A histidine on a loop of the target, a C40 family peptidase from Streptomycetaceae, meets two helices of a 77-residue minibinder. All structures and outcomes here are computed rather than measured, so each statement about binding is a prediction from a modeled interface.

Target sequence: MAVSWALKQRGGRYRLGGDCTDALGENPAHWCDCSSLMQQAYRTAGVSIPRTTYDQADTGTRIGIDRPEPGDLVFNPGSAGSDARPGHVGMYIGHGLIIEAPRSGLTTRLVTYDSWRDSTSHLTRITEVRRVVDR

Starting binder: MDYDALKAEFEQHLPGLDPELRTLARASMKHIVQKMREARSEEEVERIARDLARNFEEVLGHPELGRAFLRIFRRLQ

Folding the sequences together gives this model.
Amino acid sequence: MAVSWALKQRGGRYRLGGDCTDALGENPAHWCDCSSLMQQAYRTAGVSIPRTTYDQADTGTRIGIDRPEPGDLVFNPGSAGSDARPGHVGMYIGHGLIIEAPRSGLTTRLVTYDSWRDSTSHLTRITEVRRVVDR
Amino acid sequence: MDYDALKAEFEQHLPGLDPELRTLARASMKHIVQKMREARSEEEVERIARDLARNFEEVLGHPELGRAFLRIFRRLQ
């Protein structure tokens, strides 16, 4: 299951461009960035999603921001994106929590869903939620 | 069920915990109260409660919070 796999990556260091194939190891090329964490989590569940946050934002079914379910991808603009082209992604794990690989200098961590949904920062506020698995 | 009482009594178990853990636990409590209010059966409410207790134990690493929550839940149910 993608959620349980993602949760095991907590504490892993961040690398922009890292492929997330050995998140807790010592080779930075295999650390996670925000979107490779999502891609690798879904790959272990047998589901292929795009590598970049921008393309992941067009994957699956659009979900209302008040109705996330475990596994849903949650997007915000981040420092590198915009409302129309969100540059950051996390995964809703249930119980009001998101897992994310946030940025250089931080580790893969849990944050609250409401800290994004209700953020006063435009860059952190949710632009959309996507459900990868059809049905 | 008195969800205001459930939240208030659970809050009494948060002082003394790491601030980040308190923030995550409080958010999860708020979320599941909303889900419980929307539930269509008592079986669903109980499943939601057990899932939250499991989240405290397995995700947040704090089984004592899970046990405290279930104790309060069962008394108020």

That histidine is target H95, which contacts binder S28 and H31 on helix 2 and N55 on helix 3. Nearby, target L97, L110 and V111 form a hydrophobic patch, while target E69 and D114 offer negative charges.

## Round 1: position 31

In our computational screen, H to R at binder position 31 is predicted to leave binding about unchanged. Arginine still lies against target H95 and G96 but loses the hydrogen bond to Y92, suggesting that this bond is dispensable. Histidine stays.

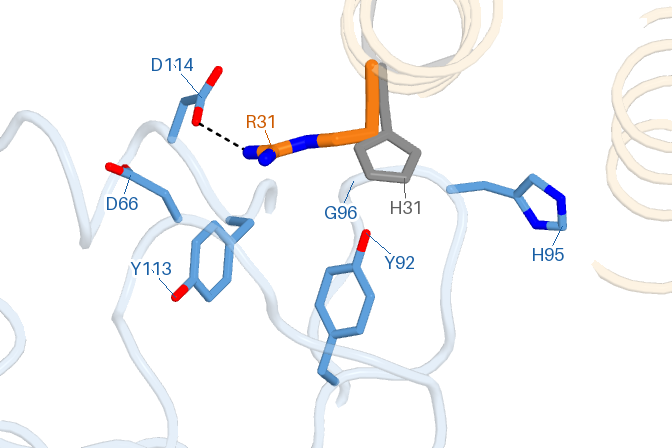
H to R at position 31 near target Y92, H95 and G96, with the old side chain gray, the new one orange and target residues blue. Only one of the repeated predictions is pictured each time, with dashes for its possible hydrogen bonds; a bond that most other predictions lack is treated as absent in the text.

## Round 2: position 60

L to Y at position 60 likely disfavors complex formation strongly. This helix 3 leucine only grazes target L97 and L110, yet the tyrosine variant cannot be placed reliably on the target. The larger, more polar side chain may not fit, and leucine stays.

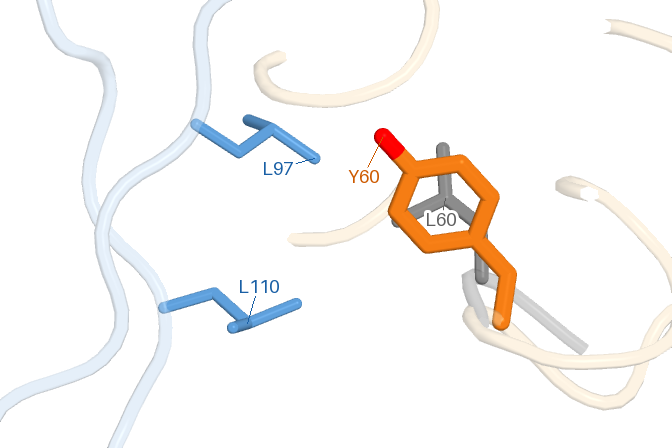
L to Y at position 60, with target L97 and L110.

## Round 3: position 30

As modeled, the variant with K to R at position 30 may well bind about as tightly as the running best. Both side chains form a salt bridge from helix 2 to target D114, so either positive group seems to serve. Lysine is retained.

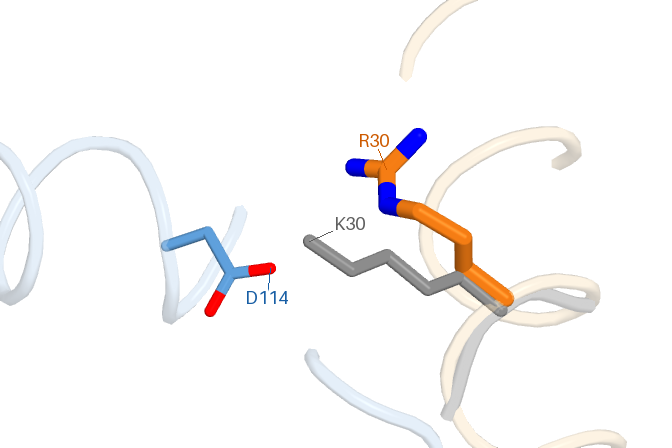
K to R at position 30, with target D114.

## Round 4: position 24

Next to the running best, the variant with L to G at position 24 is predicted to bind far worse. Leucine on helix 2 covers target L97, L110 and V111, whereas glycine yields no dependable binding arrangement. It removes the hydrophobic side chain and may also loosen the helix. Leucine stays.

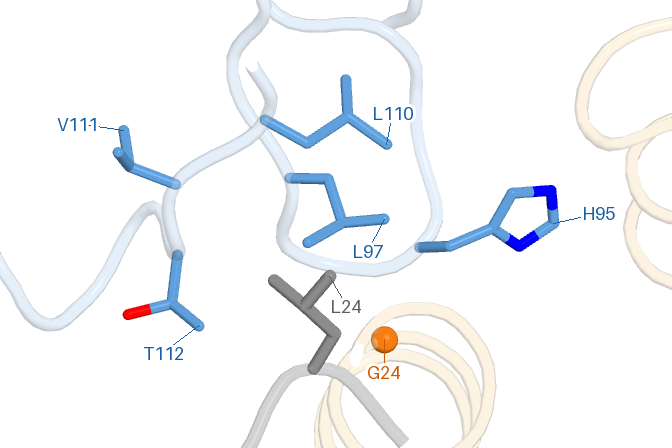
L to G at position 24, with target L97, L110 and V111.

## Round 5: position 55

N to H at position 55, compared with the running best, is predicted to enhance affinity. Asparagine rests against target H95 alone, while histidine also reaches target L97. Its ring plausibly offers a broader surface to both. The substitution is carried forward.

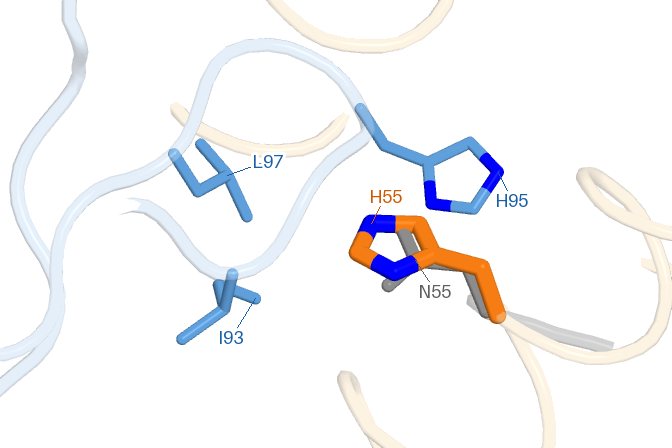
N to H at position 55, with target I93, H95 and L97.

## Round 6: positions 51 and 58

D to N at position 51 with E to N at position 58 is predicted to leave binding much the same. On helix 3, position 51 brushes target H95 either way, and position 58 loses a faint contact with target R10. These acidic groups appear to add little, and the pair is not adopted.

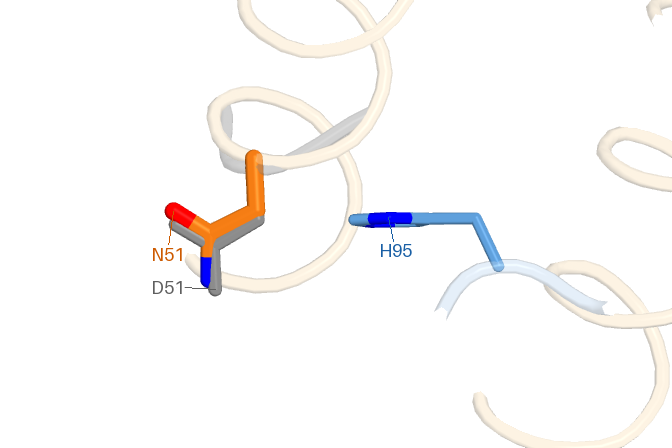
D to N at position 51, with target H95.

## Round 7: position 24

L to V at position 24 likely disfavors complex formation by a wide margin. Valine keeps target L97 but loses L110 and V111, and binder H55 also loses its contact with target L97. Together with the glycine result, this suggests that the patch needs reach as well as hydrophobicity. Leucine remains.

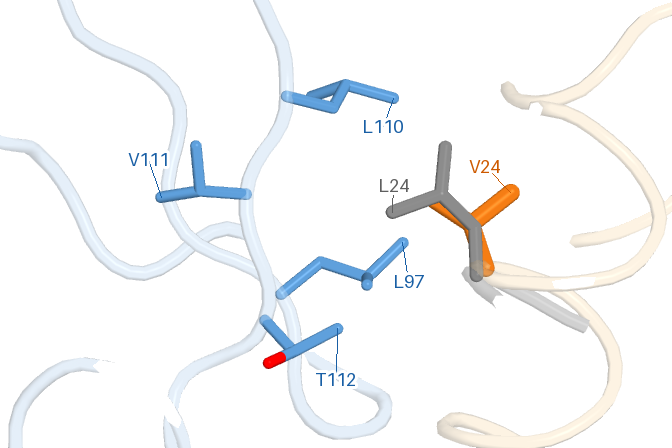
L to V at position 24, with target L97, L110 and V111.

## Round 8: positions 38 and 60

The variant with E to Y at position 38 and L to V at position 60 is expected to bind far less tightly than the running best. Tyrosine gives up a salt bridge from helix 2 to target R67, and valine loses leucine's light contact with target L97 and L110. Either loss could matter, and both substitutions are dropped.

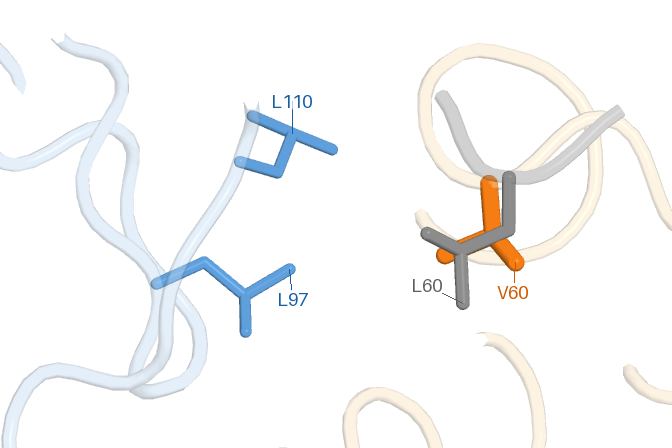
L to V at position 60, with target L97 and L110.

## Round 9: position 31

The variant with H to Y at position 31 is expected to bind about as well as the running best. In this comparison histidine contacts only target H95 and G96. Tyrosine keeps both and adds packing and a hydrogen bond with target Y92, without an evident benefit. Histidine stays.

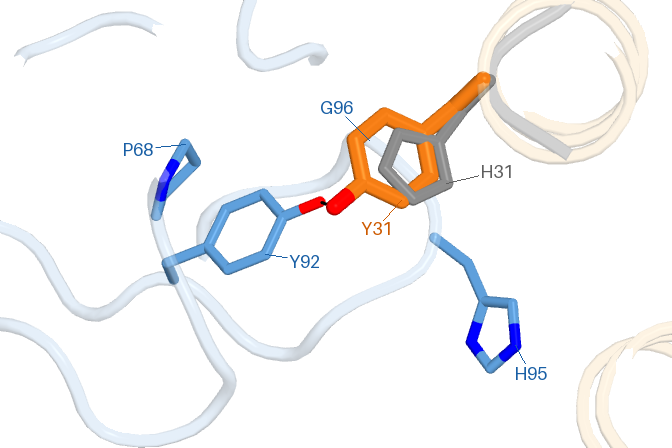
H to Y at position 31, with target Y92, H95 and G96.

## Round 10: positions 20 and 27

E to T at position 20 with A to L at position 27 is predicted to reduce affinity sharply. On helix 2, the glutamate skims target L110 and the alanine sits against target T112. The variant has no trustworthy placement and is discarded. Crowding by leucine is plausible, but the two effects cannot be separated.

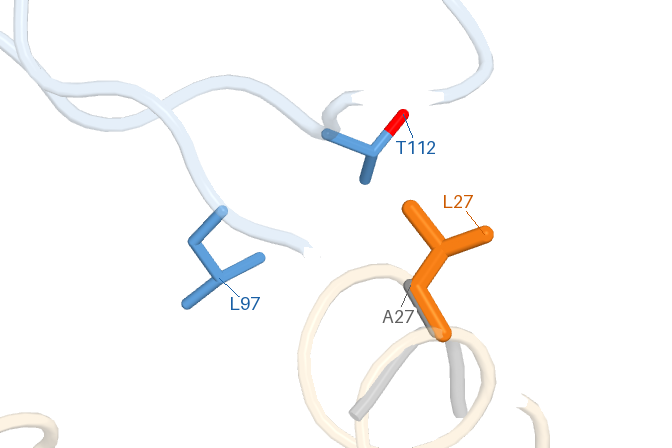
A to L at position 27, overlaid on the earlier design's pose, with target L97 and T112.

## Round 11: positions 5 and 62

In our computational screen, A to R at position 5 with H to N at position 62 is predicted to make little difference to binding. These positions, in helix 1 and a loop, have no lasting target contact before or after. Binder H55 gains a hydrogen bond to target H95, but the running best stands.

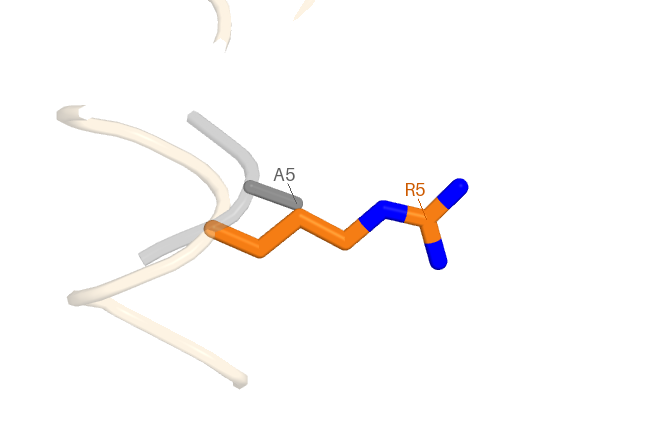
A to R at position 5, with no target residue near enough to draw.

## Round 12: positions 35 and 52

K to R at position 35 with L to V at position 52 likely leaves complex formation largely unaffected. Position 35 on helix 2 trades its salt bridge with target E69 for a glancing contact with H95, which position 52 on helix 3 continues to brush. Binder H31 gains a hydrogen bond to target D114, possibly compensating. Neither substitution is kept.

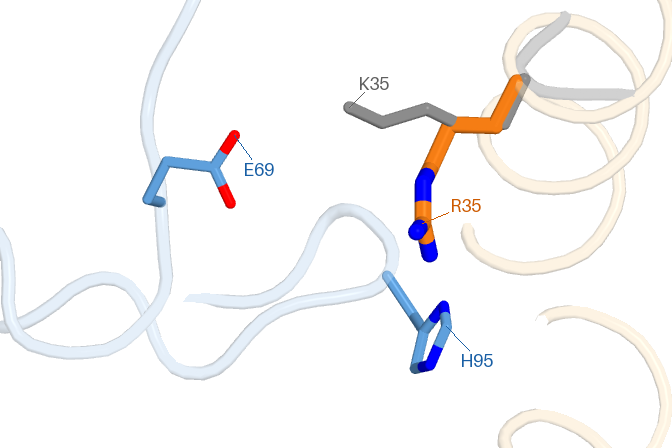
K to R at position 35, with target E69 and H95.

## Round 13: positions 32 and 57

The variant with I to A at position 32 and E to A at position 57 is predicted to bind more tightly than the running best. Position 32 on helix 2 loses a marginal contact with target H95, and position 57 on helix 3 has no persistent target contact in either form. The contacts do not explain the gain. Both substitutions are carried forward, with neither individually credited.

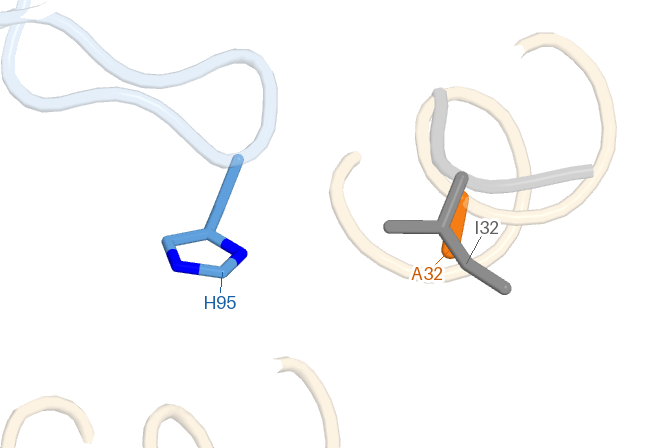
I to A at position 32, with target H95.

## Round 14: positions 28 and 55

Next to the running best, the variant with S to A at position 28 and H to I at position 55 is predicted to bind worse. Alanine lacks the hydroxyl that bonds to the backbone of target H95 and now hardly reaches that residue, while isoleucine still packs against it. The lost bond is a plausible cause, though the lost ring may contribute. Both are set aside.

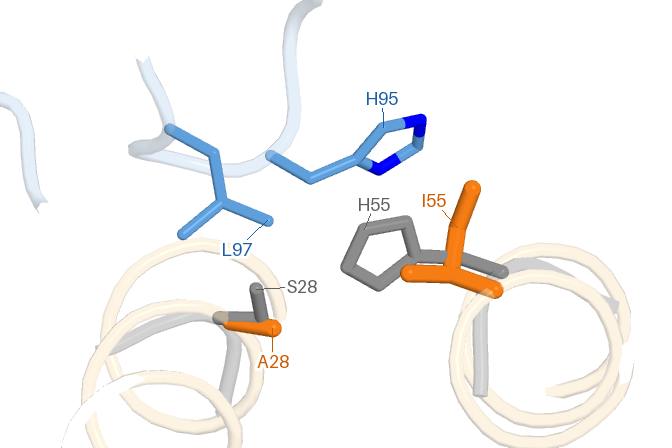
S to A at position 28 and H to I at position 55, with target H95 and L97.

## Round 15: position 51

D to E at position 51, compared with the running best, is predicted to roughly preserve affinity. The longer side chain keeps the same charge and the same slight contact with target H95, consistent with a tolerant position at the rim. Aspartate stays.

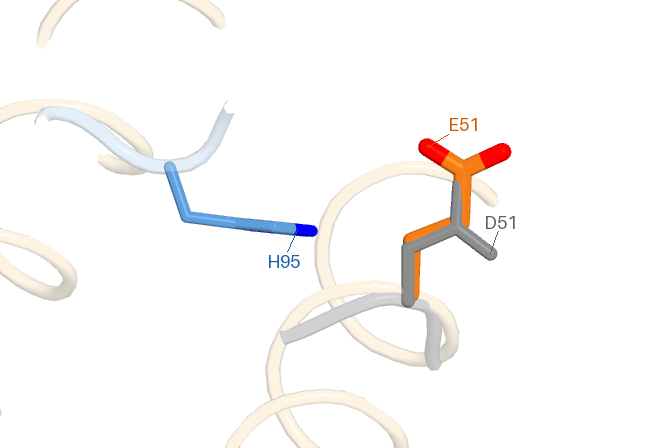
D to E at position 51, with target H95.

## Round 16: position 27

A to H at position 27 is predicted to weaken binding. Histidine keeps alanine's contact with target T112 and extends to D114. Despite that added contact, the ring may be too bulky where helix 2 approaches the target strand. Alanine is retained.

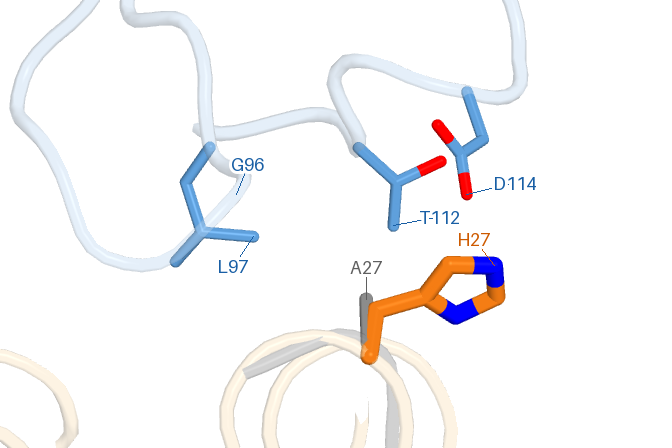
A to H at position 27, with target T112 and D114.

## Round 17: positions 27 and 30

A to R at position 27 with K to N at position 30 likely disfavors complex formation severely. Arginine still meets target T112, but the short, neutral asparagine loses the salt bridge to target D114. Crowding and the missing charge pair may both contribute, and neither substitution is kept.

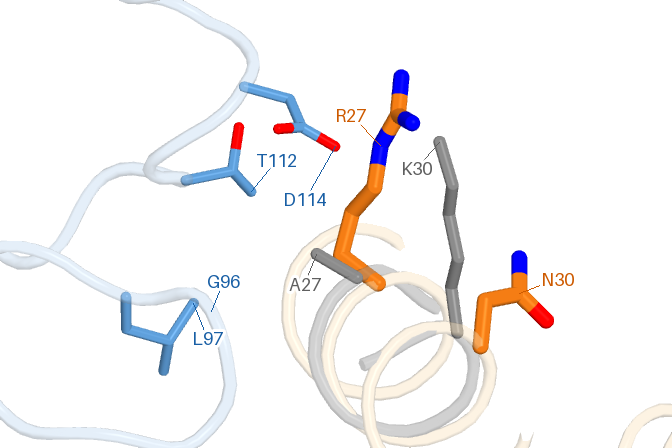
A to R at position 27 and K to N at position 30, with target T112 and D114.

## Round 18: position 31

Taken alone, H to R at position 31 is expected to give binding about as tight as that of the current running best. As in round 1, arginine keeps the packing against target H95 and G96 and forfeits the hydrogen bond to Y92. Histidine remains.

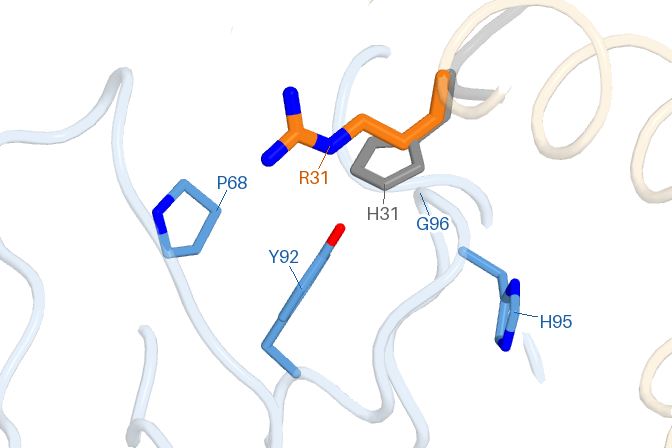
H to R at position 31, with target P68, Y92, H95 and G96.

## What the predictions favor

The overall best design carries N to H at position 55, I to A at position 32 and E to A at position 57. It is predicted to bind far better than the starting binder, with a confidently modeled interface.

Final binder: MDYDALKAEFEQHLPGLDPELRTLARASMKHAVQKMREARSEEEVERIARDLARHFAEVLGHPELGRAFLRIFRRLQ

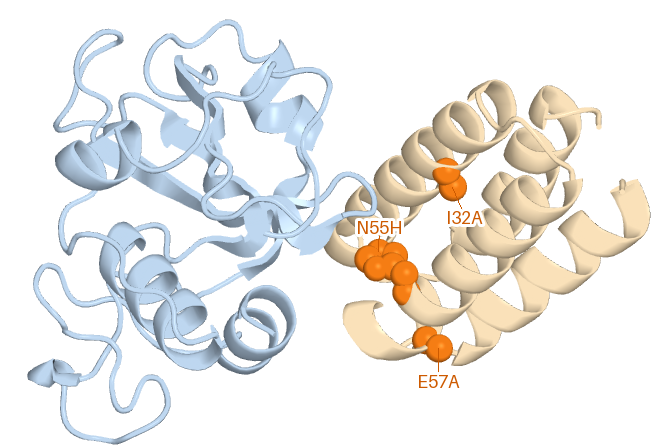
The whole final complex, with the target pale blue, the binder pale orange and side chains that differ from the start as orange spheres.

Around target H95, the predictions favor serine at binder position 28, bonding to the backbone, and histidine at position 55, although its extra contact with target L97 is absent from the final model. Binder position 31 accepts histidine, arginine or tyrosine, all of which cover target H95 and G96. Position 30 pairs with target D114 as either lysine or arginine, and the alanines at positions 32 and 57 are supported only as a pair.

Over target L97, L110 and V111, the predictions favor the full hydrophobic reach of leucine at binder position 24, with leucine at position 60 on the edge of the patch and a small alanine at position 27 against target T112. Binder V59 packs against target L7 and makes a backbone hydrogen bond to R10, but no round varies it. The predictions argue against shortening position 24, enlarging position 27 or putting tyrosine at position 60. Less certainly, since these losses come in paired substitutions, they also argue against removing the hydroxyl at position 28 or the charges at positions 30 and 38.